User: The target is an Hpt domain protein from Thalassoglobus: MSHQTFQFEQLSEKCLGNQELVQEILVRFQASLSQVVREIEEAVKRNRQAQVKELAHHLKGEAGTMCATEISSLASQVYDAADVPANGQLPQLVSRLSEEASNFHRIVNEYLTVEIH
The starting binder is a nanobody: QVQLQESGGGLVQAGGSLRLSCAASGGTFPLSAMAWFRQAPGKAREFAAGISVDGGSTDYEDSVKGRFTISRDNAKNTMYLQMNSLKPEDTAVYYCAAALLGRLGRLGRREDYDYWGKGTQVTVSS

A model of the two together, with the target as the first chain:
């Protein structure tokens, strides 16, 4: 139905149903995601192609581990676009990544509120 | 509750081999980069070997490259350190460590590791 929604059940299975661990790694990933997106934006602004690729590669892997498929896919596209900066796609892809990160934060914050209650 | 338990330490003669194991509980293992640190008598705890979450990347301290091999079995929630061609300088307490999400590109930094085992003694006699 909605592939835009984060799949909490898959992450919970990786954590062997340990909900405290699920909550801990979601909070940790939120902080990492915020930091990495800011670093990517700065690296793009300063035309630091190698840094963009390094950050995007790591975000792809981290998001994949977290079952955050849309973020992982966007990170992969940012990685590829950094190889061909002349086609101009990189700023738009980074903007989309930032928007999806904001959506992820909203979804996770709602999830954490319900799980705490 | 997250726990890391080392095993496989002991006394071995120089040139010998040992295999260390680290068993993890509490669901952290499939989400963690894993490492072995060691602390020789009178020295700080220092990185020896690390392995990424998916096992695709490894890193080693220079003095153990080619002699030590880190590996992981995610189905068993267990990490291993195969130690060959052991030298007296390898004598140390070996600690298993886990870093949730494996912090960006850095396996060798002690401060990035969230969980630690109690250590297992490895003694290499001449």
């Amino acid at each position: 139905m909605s592939h835009q929604t984060f799949q909490f059940e898959q992450l919970s299975e990786k954590c062997l149903g340990n909900q405290e661990l699920v909550q801990e790694i979601l909070v940790r990933f939120q902080a990492s995601l915020s930091q990495v997106v800011r670093e990517i934006e700065e690296a793009v602004k300063r035309n630091r192609q190698a840094q963009v690729k390094e950050l995007a590669h790591h975000l792809k892997g981290e998001a994949g581990t977290m079952c955050a498929t849309e973020i992982s896919s966007l990170a992969s596209q940012v990685y590829d676009a950094a190889d061909v900066p002349a086609n101009g796609q990189l700023p738009q892809l980074v903007s989309r990544l930032s928007e999806e990160a904001s959506n992820f934060h909203r979804i996770v914050n709602e999830y954490l509120t319900v799980e705490i209650h | 509750q997250v726990q890391l338990q080392e095993s496989g330490g002991g006394l071995v003669q120089a040139g010998g081999s040992l295999r260390l194991s680290c068993a993890a509980s509490g669901g952290t293992f499939p989400l963690s980069a894993m490492a072995w640190f060691r602390q020789a008598p009178g020295k700080a705890r220092e990185f020896a070997a690390g392995i990424s979450v998916d096992g695709g990347s490894t890193d080693y301290e220079d003095s153990v490259k080619g002699r030590f091999t880190i590996s992981r079995d995610n189905a068993k929630n267990t990490m291993y350190l195969q130690m060959n061609s052991l030298k007296p300088e390898d004598t140390a307490v070996y600690y298993c460590a886990a870093a949730l999400l494996g912090r960006l590109g850095r396996l060798g930094r002690r401060e990035d590791y969230d969980y630690w085992g109690k250590g297992t003694q490895v003694t290499v006699s001449s």
How does it sit?

Model: All structures and binding outcomes here are computed predictions, not assay measurements. Numbering is sequential along each chain, not an antibody scheme.

In the binder's CDR1 loop, the G26 backbone hydrogen-bonds to target N18, while T28 and L31 rest on target L21 and I25, respectively. In CDR3, L100 lies across target L21, E24, I25 and R28, L101 meets target R28, F29 and M66, and L104 touches target H58. Binder Y115 hydrogen-bonds to target E24. Binder D114 forms a salt bridge with target R28, which also lies near the binder's positively charged R103.

User: What do G27F and L100D do together?

Model: G27 grazes target K14, C15, L16 and L21, and L100 covers the helix carrying target I25. Predicted affinity decreases sharply, and no reliable pose emerges. Aspartate probably suits neither that greasy surface nor the acidic target E24, but either edit could be responsible.

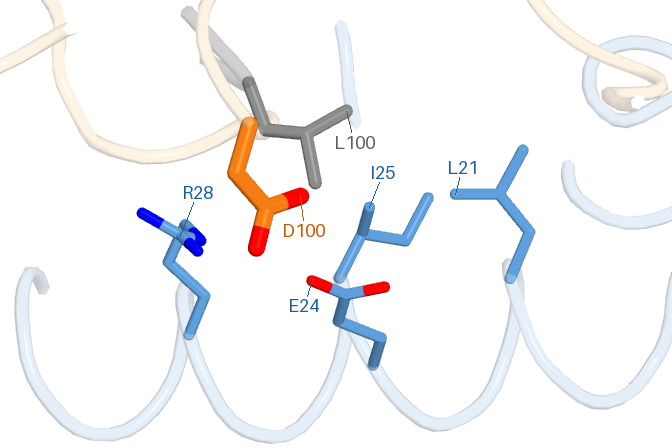
L100D, overlaid on the earlier pose, with the old side chain gray, the new one orange, and target L21, E24, I25 and R28 blue. Throughout, dashed lines are the polar contacts of just the one model drawn; the text counts only contacts that most of the models share.

User: What about G26H?

Model: G26 bonds to target N18 through its backbone. The edit brings a predicted loss, with the binder's placement uncertain. Glycine may allow a loop shape that larger residues adopt less easily.

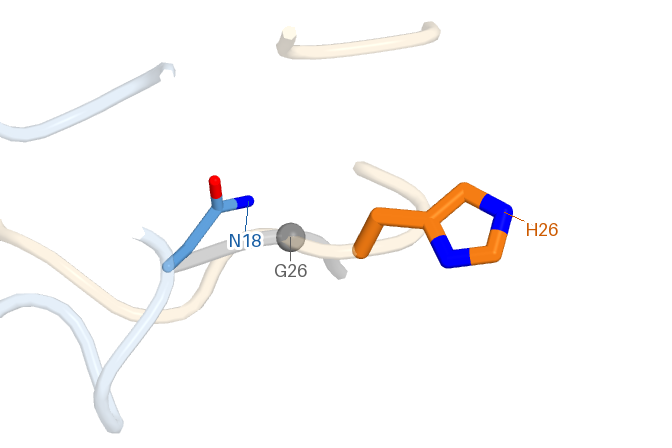
G26H beside target N18.

User: And L31P with L104F?

Model: L31 touches target I25, and L104 target H58. The predicted loss is large, and no dependable pose remains. Proline could distort CDR1, or phenylalanine could crowd the surface near target H58; this variant cannot separate the two.

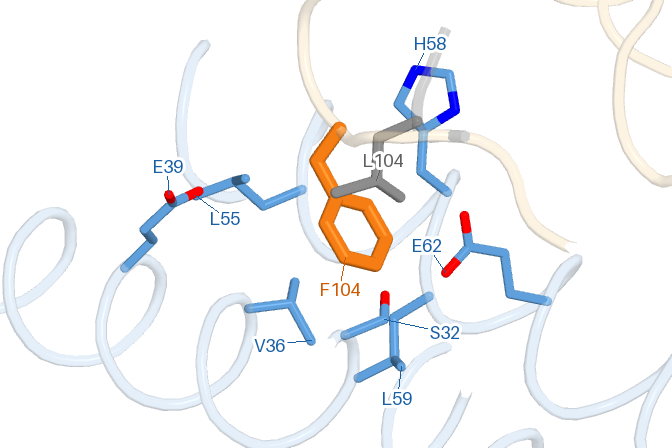
L104F with target residues including L55, H58, L59 and E62.

User: How does T28M fare?

Model: Binder T28 rests on target L21. Predicted affinity increases, making this the best design so far. M28 only brushes that leucine, but P30 now meets target K14, and L31 adds target C15 and L21. R103 is no longer near target R28, and L104 leaves target H58. The benefit may come from resettled loops and less charge repulsion, more than from methionine's own contact.

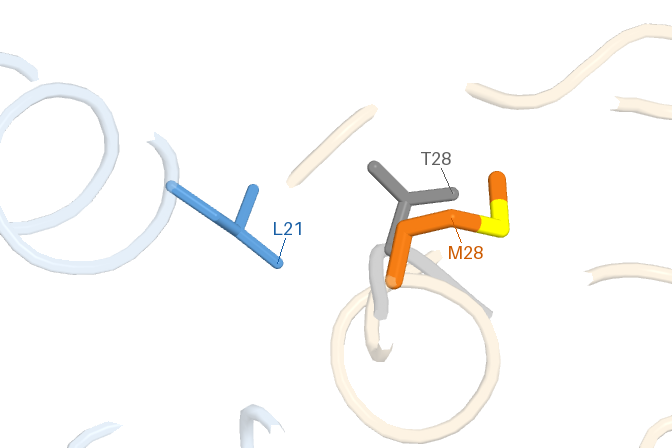
T28M beside target L21.

User: What if L100I and R103F are added to that?

Model: Here L100 touches target L21, I25 and R28, and R103 lies against target H58. Predicted affinity decreases steeply. I100 loses target L21, F103 finds no stable partner, and the recent P30 and L31 contacts disappear, although M28 settles onto target L21. Altered branching at binder position 100 or removal of the arginine could each be to blame.

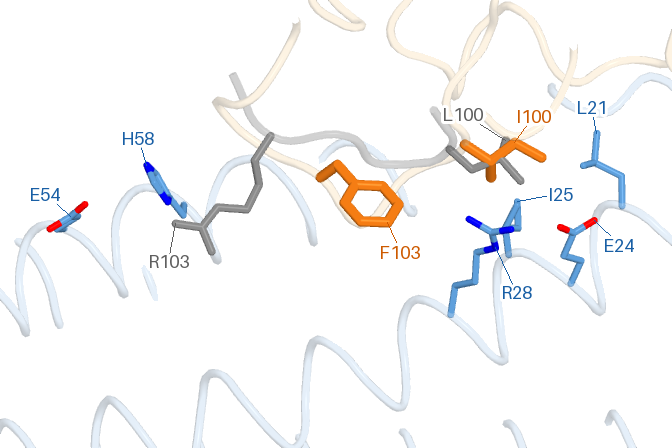
L100I and R103F with target residues including L21, I25, R28 and H58.

User: What does L104V do?

Model: In the T28M design, L104 has no lasting target contact. There is a predicted gain, and the edit is carried forward. V104 has no lasting contact either, so the contacts do not explain it.

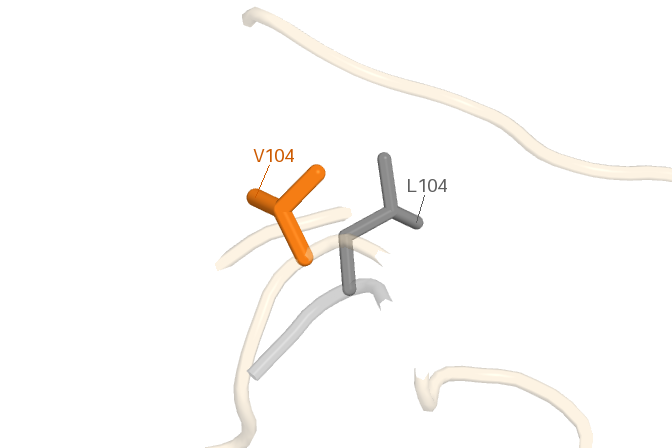
L104V, with no target residue near enough to draw.

User: And P30L with V53I?

Model: P30 sits against target K14, and V53, in CDR2, against target T65. Predicted affinity increases, so both join T28M and L104V in the best design so far. Each new residue keeps the same partner. Larger hydrophobic side chains may fit those spots more snugly, but neither edit can be credited alone.

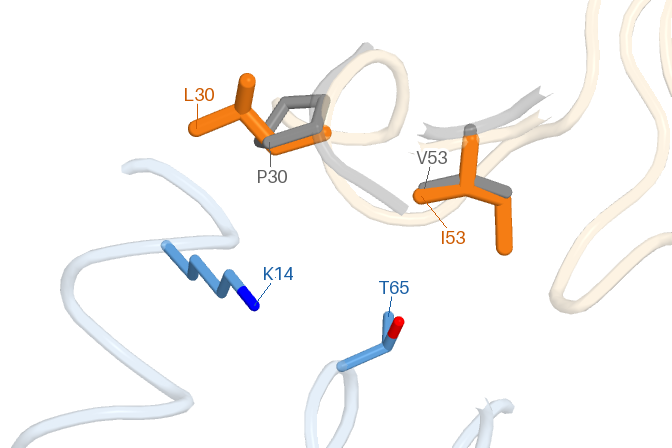
P30L and V53I with target K14 and T65.

User: What about G26N with L31F?

Model: G26 bonds to target N18, while L31 nestles among target K14, C15, L21 and I25. The result is a predicted loss. N26 keeps the backbone bond. F31 trades target L21 for L11, T65 and M66, while binder I53 and L101 both lose target T65. The ring may displace its neighbours, though the asparagine could also contribute.

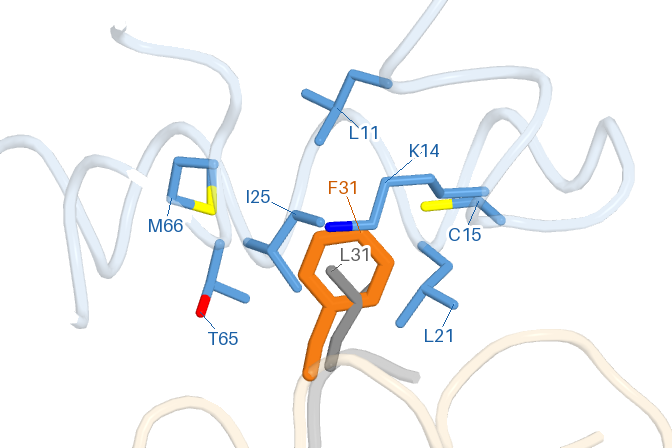
L31F among target L11, K14, C15, L21, I25, T65 and M66.

User: How does L100T fare?

Model: In the best design so far, L100 leans on target L21 and R28. Predicted affinity decreases greatly, with no clear pose. Threonine is probably too short and polar to replace leucine's packing.

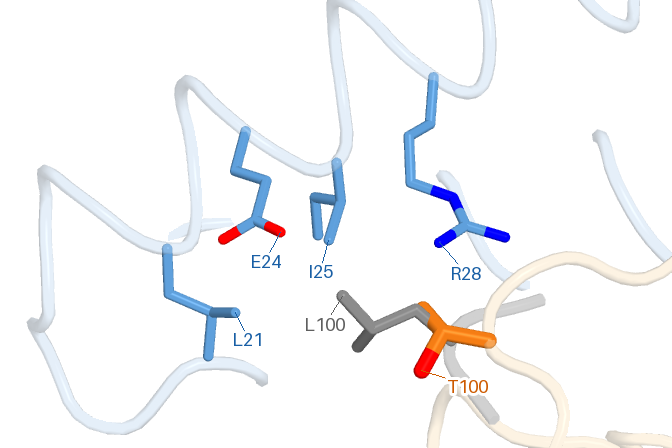
L100T with target L21, E24, I25 and R28.

User: And L100V?

Model: It replaces the same leucine on target L21 and R28, and predicted affinity decreases. V100 touches target I25 and makes a backbone hydrogen bond with target R28, but L30 loses target K14, L31 loses target L21, and L101 loses target I25. Valine keeps the hydrophobic character but seems to lack the reach.

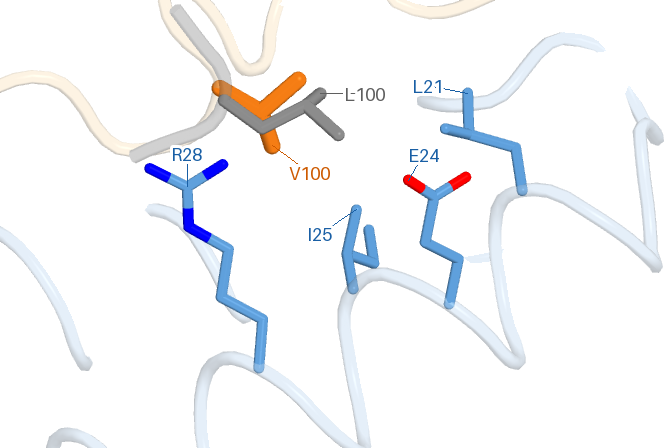
L100V with target L21, E24, I25 and R28.

User: What does G27D do?

Model: G27 lightly skims target K14, C15, L16 and L21. A large predicted loss follows, and the pose is unresolved. There is probably little room for a side chain, particularly a charged one beside leucines.

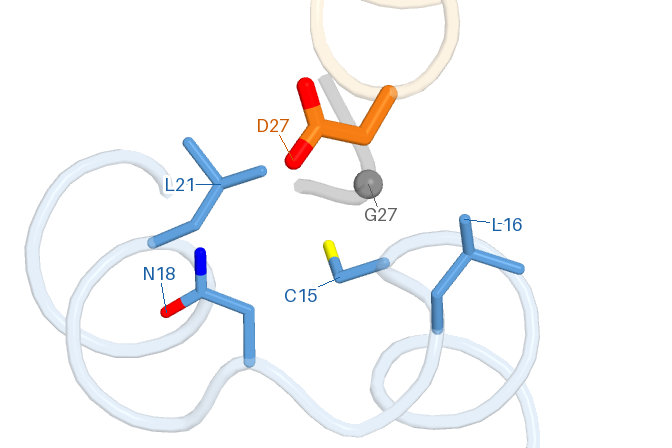
G27D with target C15, L16, N18 and L21.

User: What about L31V?

Model: L31 fills the space between target K14, C15, L21 and I25. Predicted affinity decreases markedly, leaving no trustworthy pose. The shorter valine likely cannot span this patch.

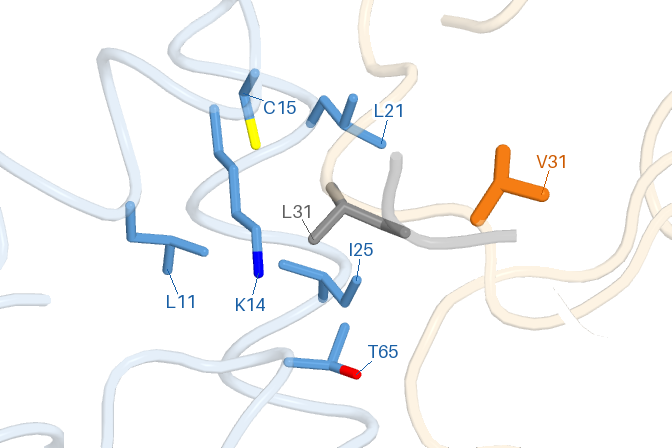
L31V, overlaid on the earlier pose, with target residues including K14, C15, L21 and I25.

User: How does L100F fare?

Model: L100 contacts target L21 and R28. Phenylalanine gives a predicted loss. F100 reaches target I25, R28 and M66, while L31 slips off target C15 and L21, and L101 off target I25. The ring appears to find room at the neighbouring leucines' expense.

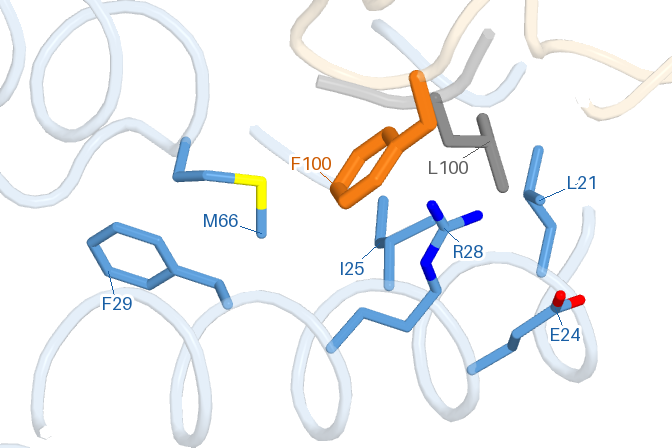
L100F with target residues including L21, I25, R28 and M66.

User: And L100Q?

Model: This again removes the leucine resting on target L21 and R28. The predicted loss is large, with no settled pose. Glutamine has the length, so its polar amide is the likelier problem.

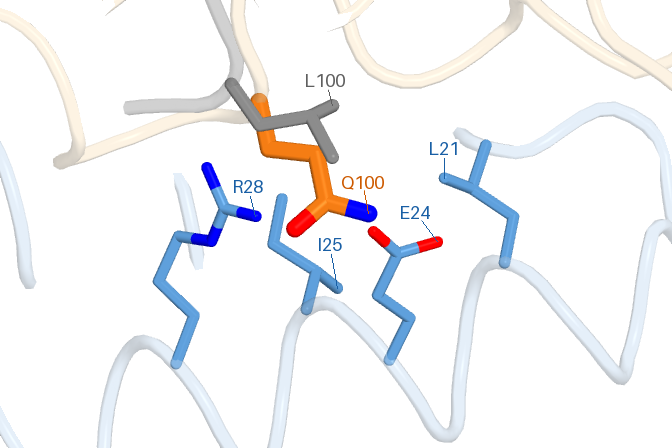
L100Q, overlaid on the earlier pose, with target L21, E24, I25 and R28.

User: What do G27S and R103S do together?

Model: G27 grazes target K14, C15, L16 and L21, while R103 lies against target H58 and hydrogen-bonds to it. Predicted affinity decreases sharply, and the binder cannot be placed reliably. Serine may crowd CDR1 or fall short of target H58; the effects are not separable.

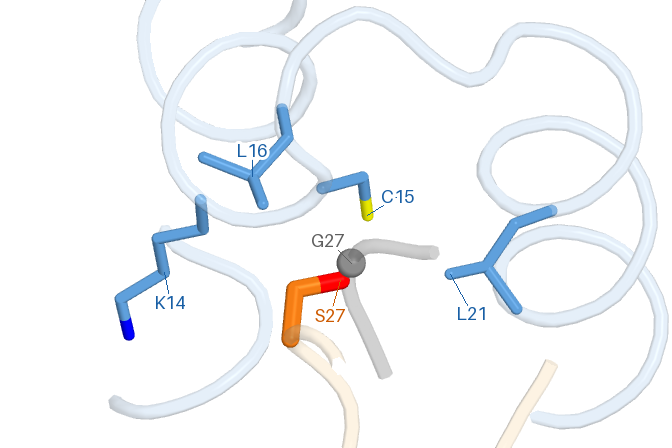
G27S with target K14, C15, L16 and L21.

User: Which design is best overall?

Model: The one carrying T28M, P30L, V53I and L104V, with a large predicted gain over the start and a confidently modelled interface: QVQLQESGGGLVQAGGSLRLSCAASGGMFLLSAMAWFRQAPGKAREFAAGISIDGGSTDYEDSVKGRFTISRDNAKNTMYLQMNSLKPEDTAVYYCAAALLGRVGRLGRREDYDYWGKGTQVTVSS

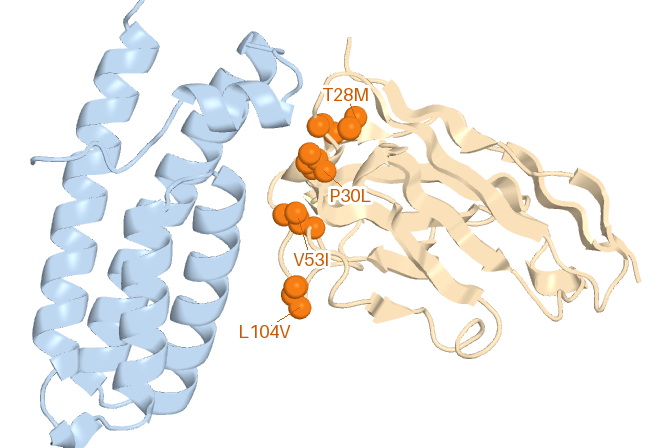
The final complex, with the target pale blue, the binder pale orange, and side chains that differ from the start as orange spheres.

User: What does this target want from a binder?

Model: The predictions favor a hydrophobic centre of binder leucines: L31 on target K14, C15, L21 and I25, L100 on target L21 and R28, and L101 on target I25, F29, E62, T65 and M66. Around it, L30 meets target K14 and I53 meets target T65. Polar links join the G26 backbone to target N18, R103 to target H58, and D114 to target R28. Binder L101 and D114 are never edited, and R103 never alone, so their importance is inferred mainly from contacts. Binder M28 and V104 are favored despite little direct contact.

The predictions also favor keeping glycine at binder positions 26 and 27 and leucine at 31 and 100. They argue against aspartate at 27, a shorter side chain at 31, and smaller, aromatic or especially polar replacements at 100.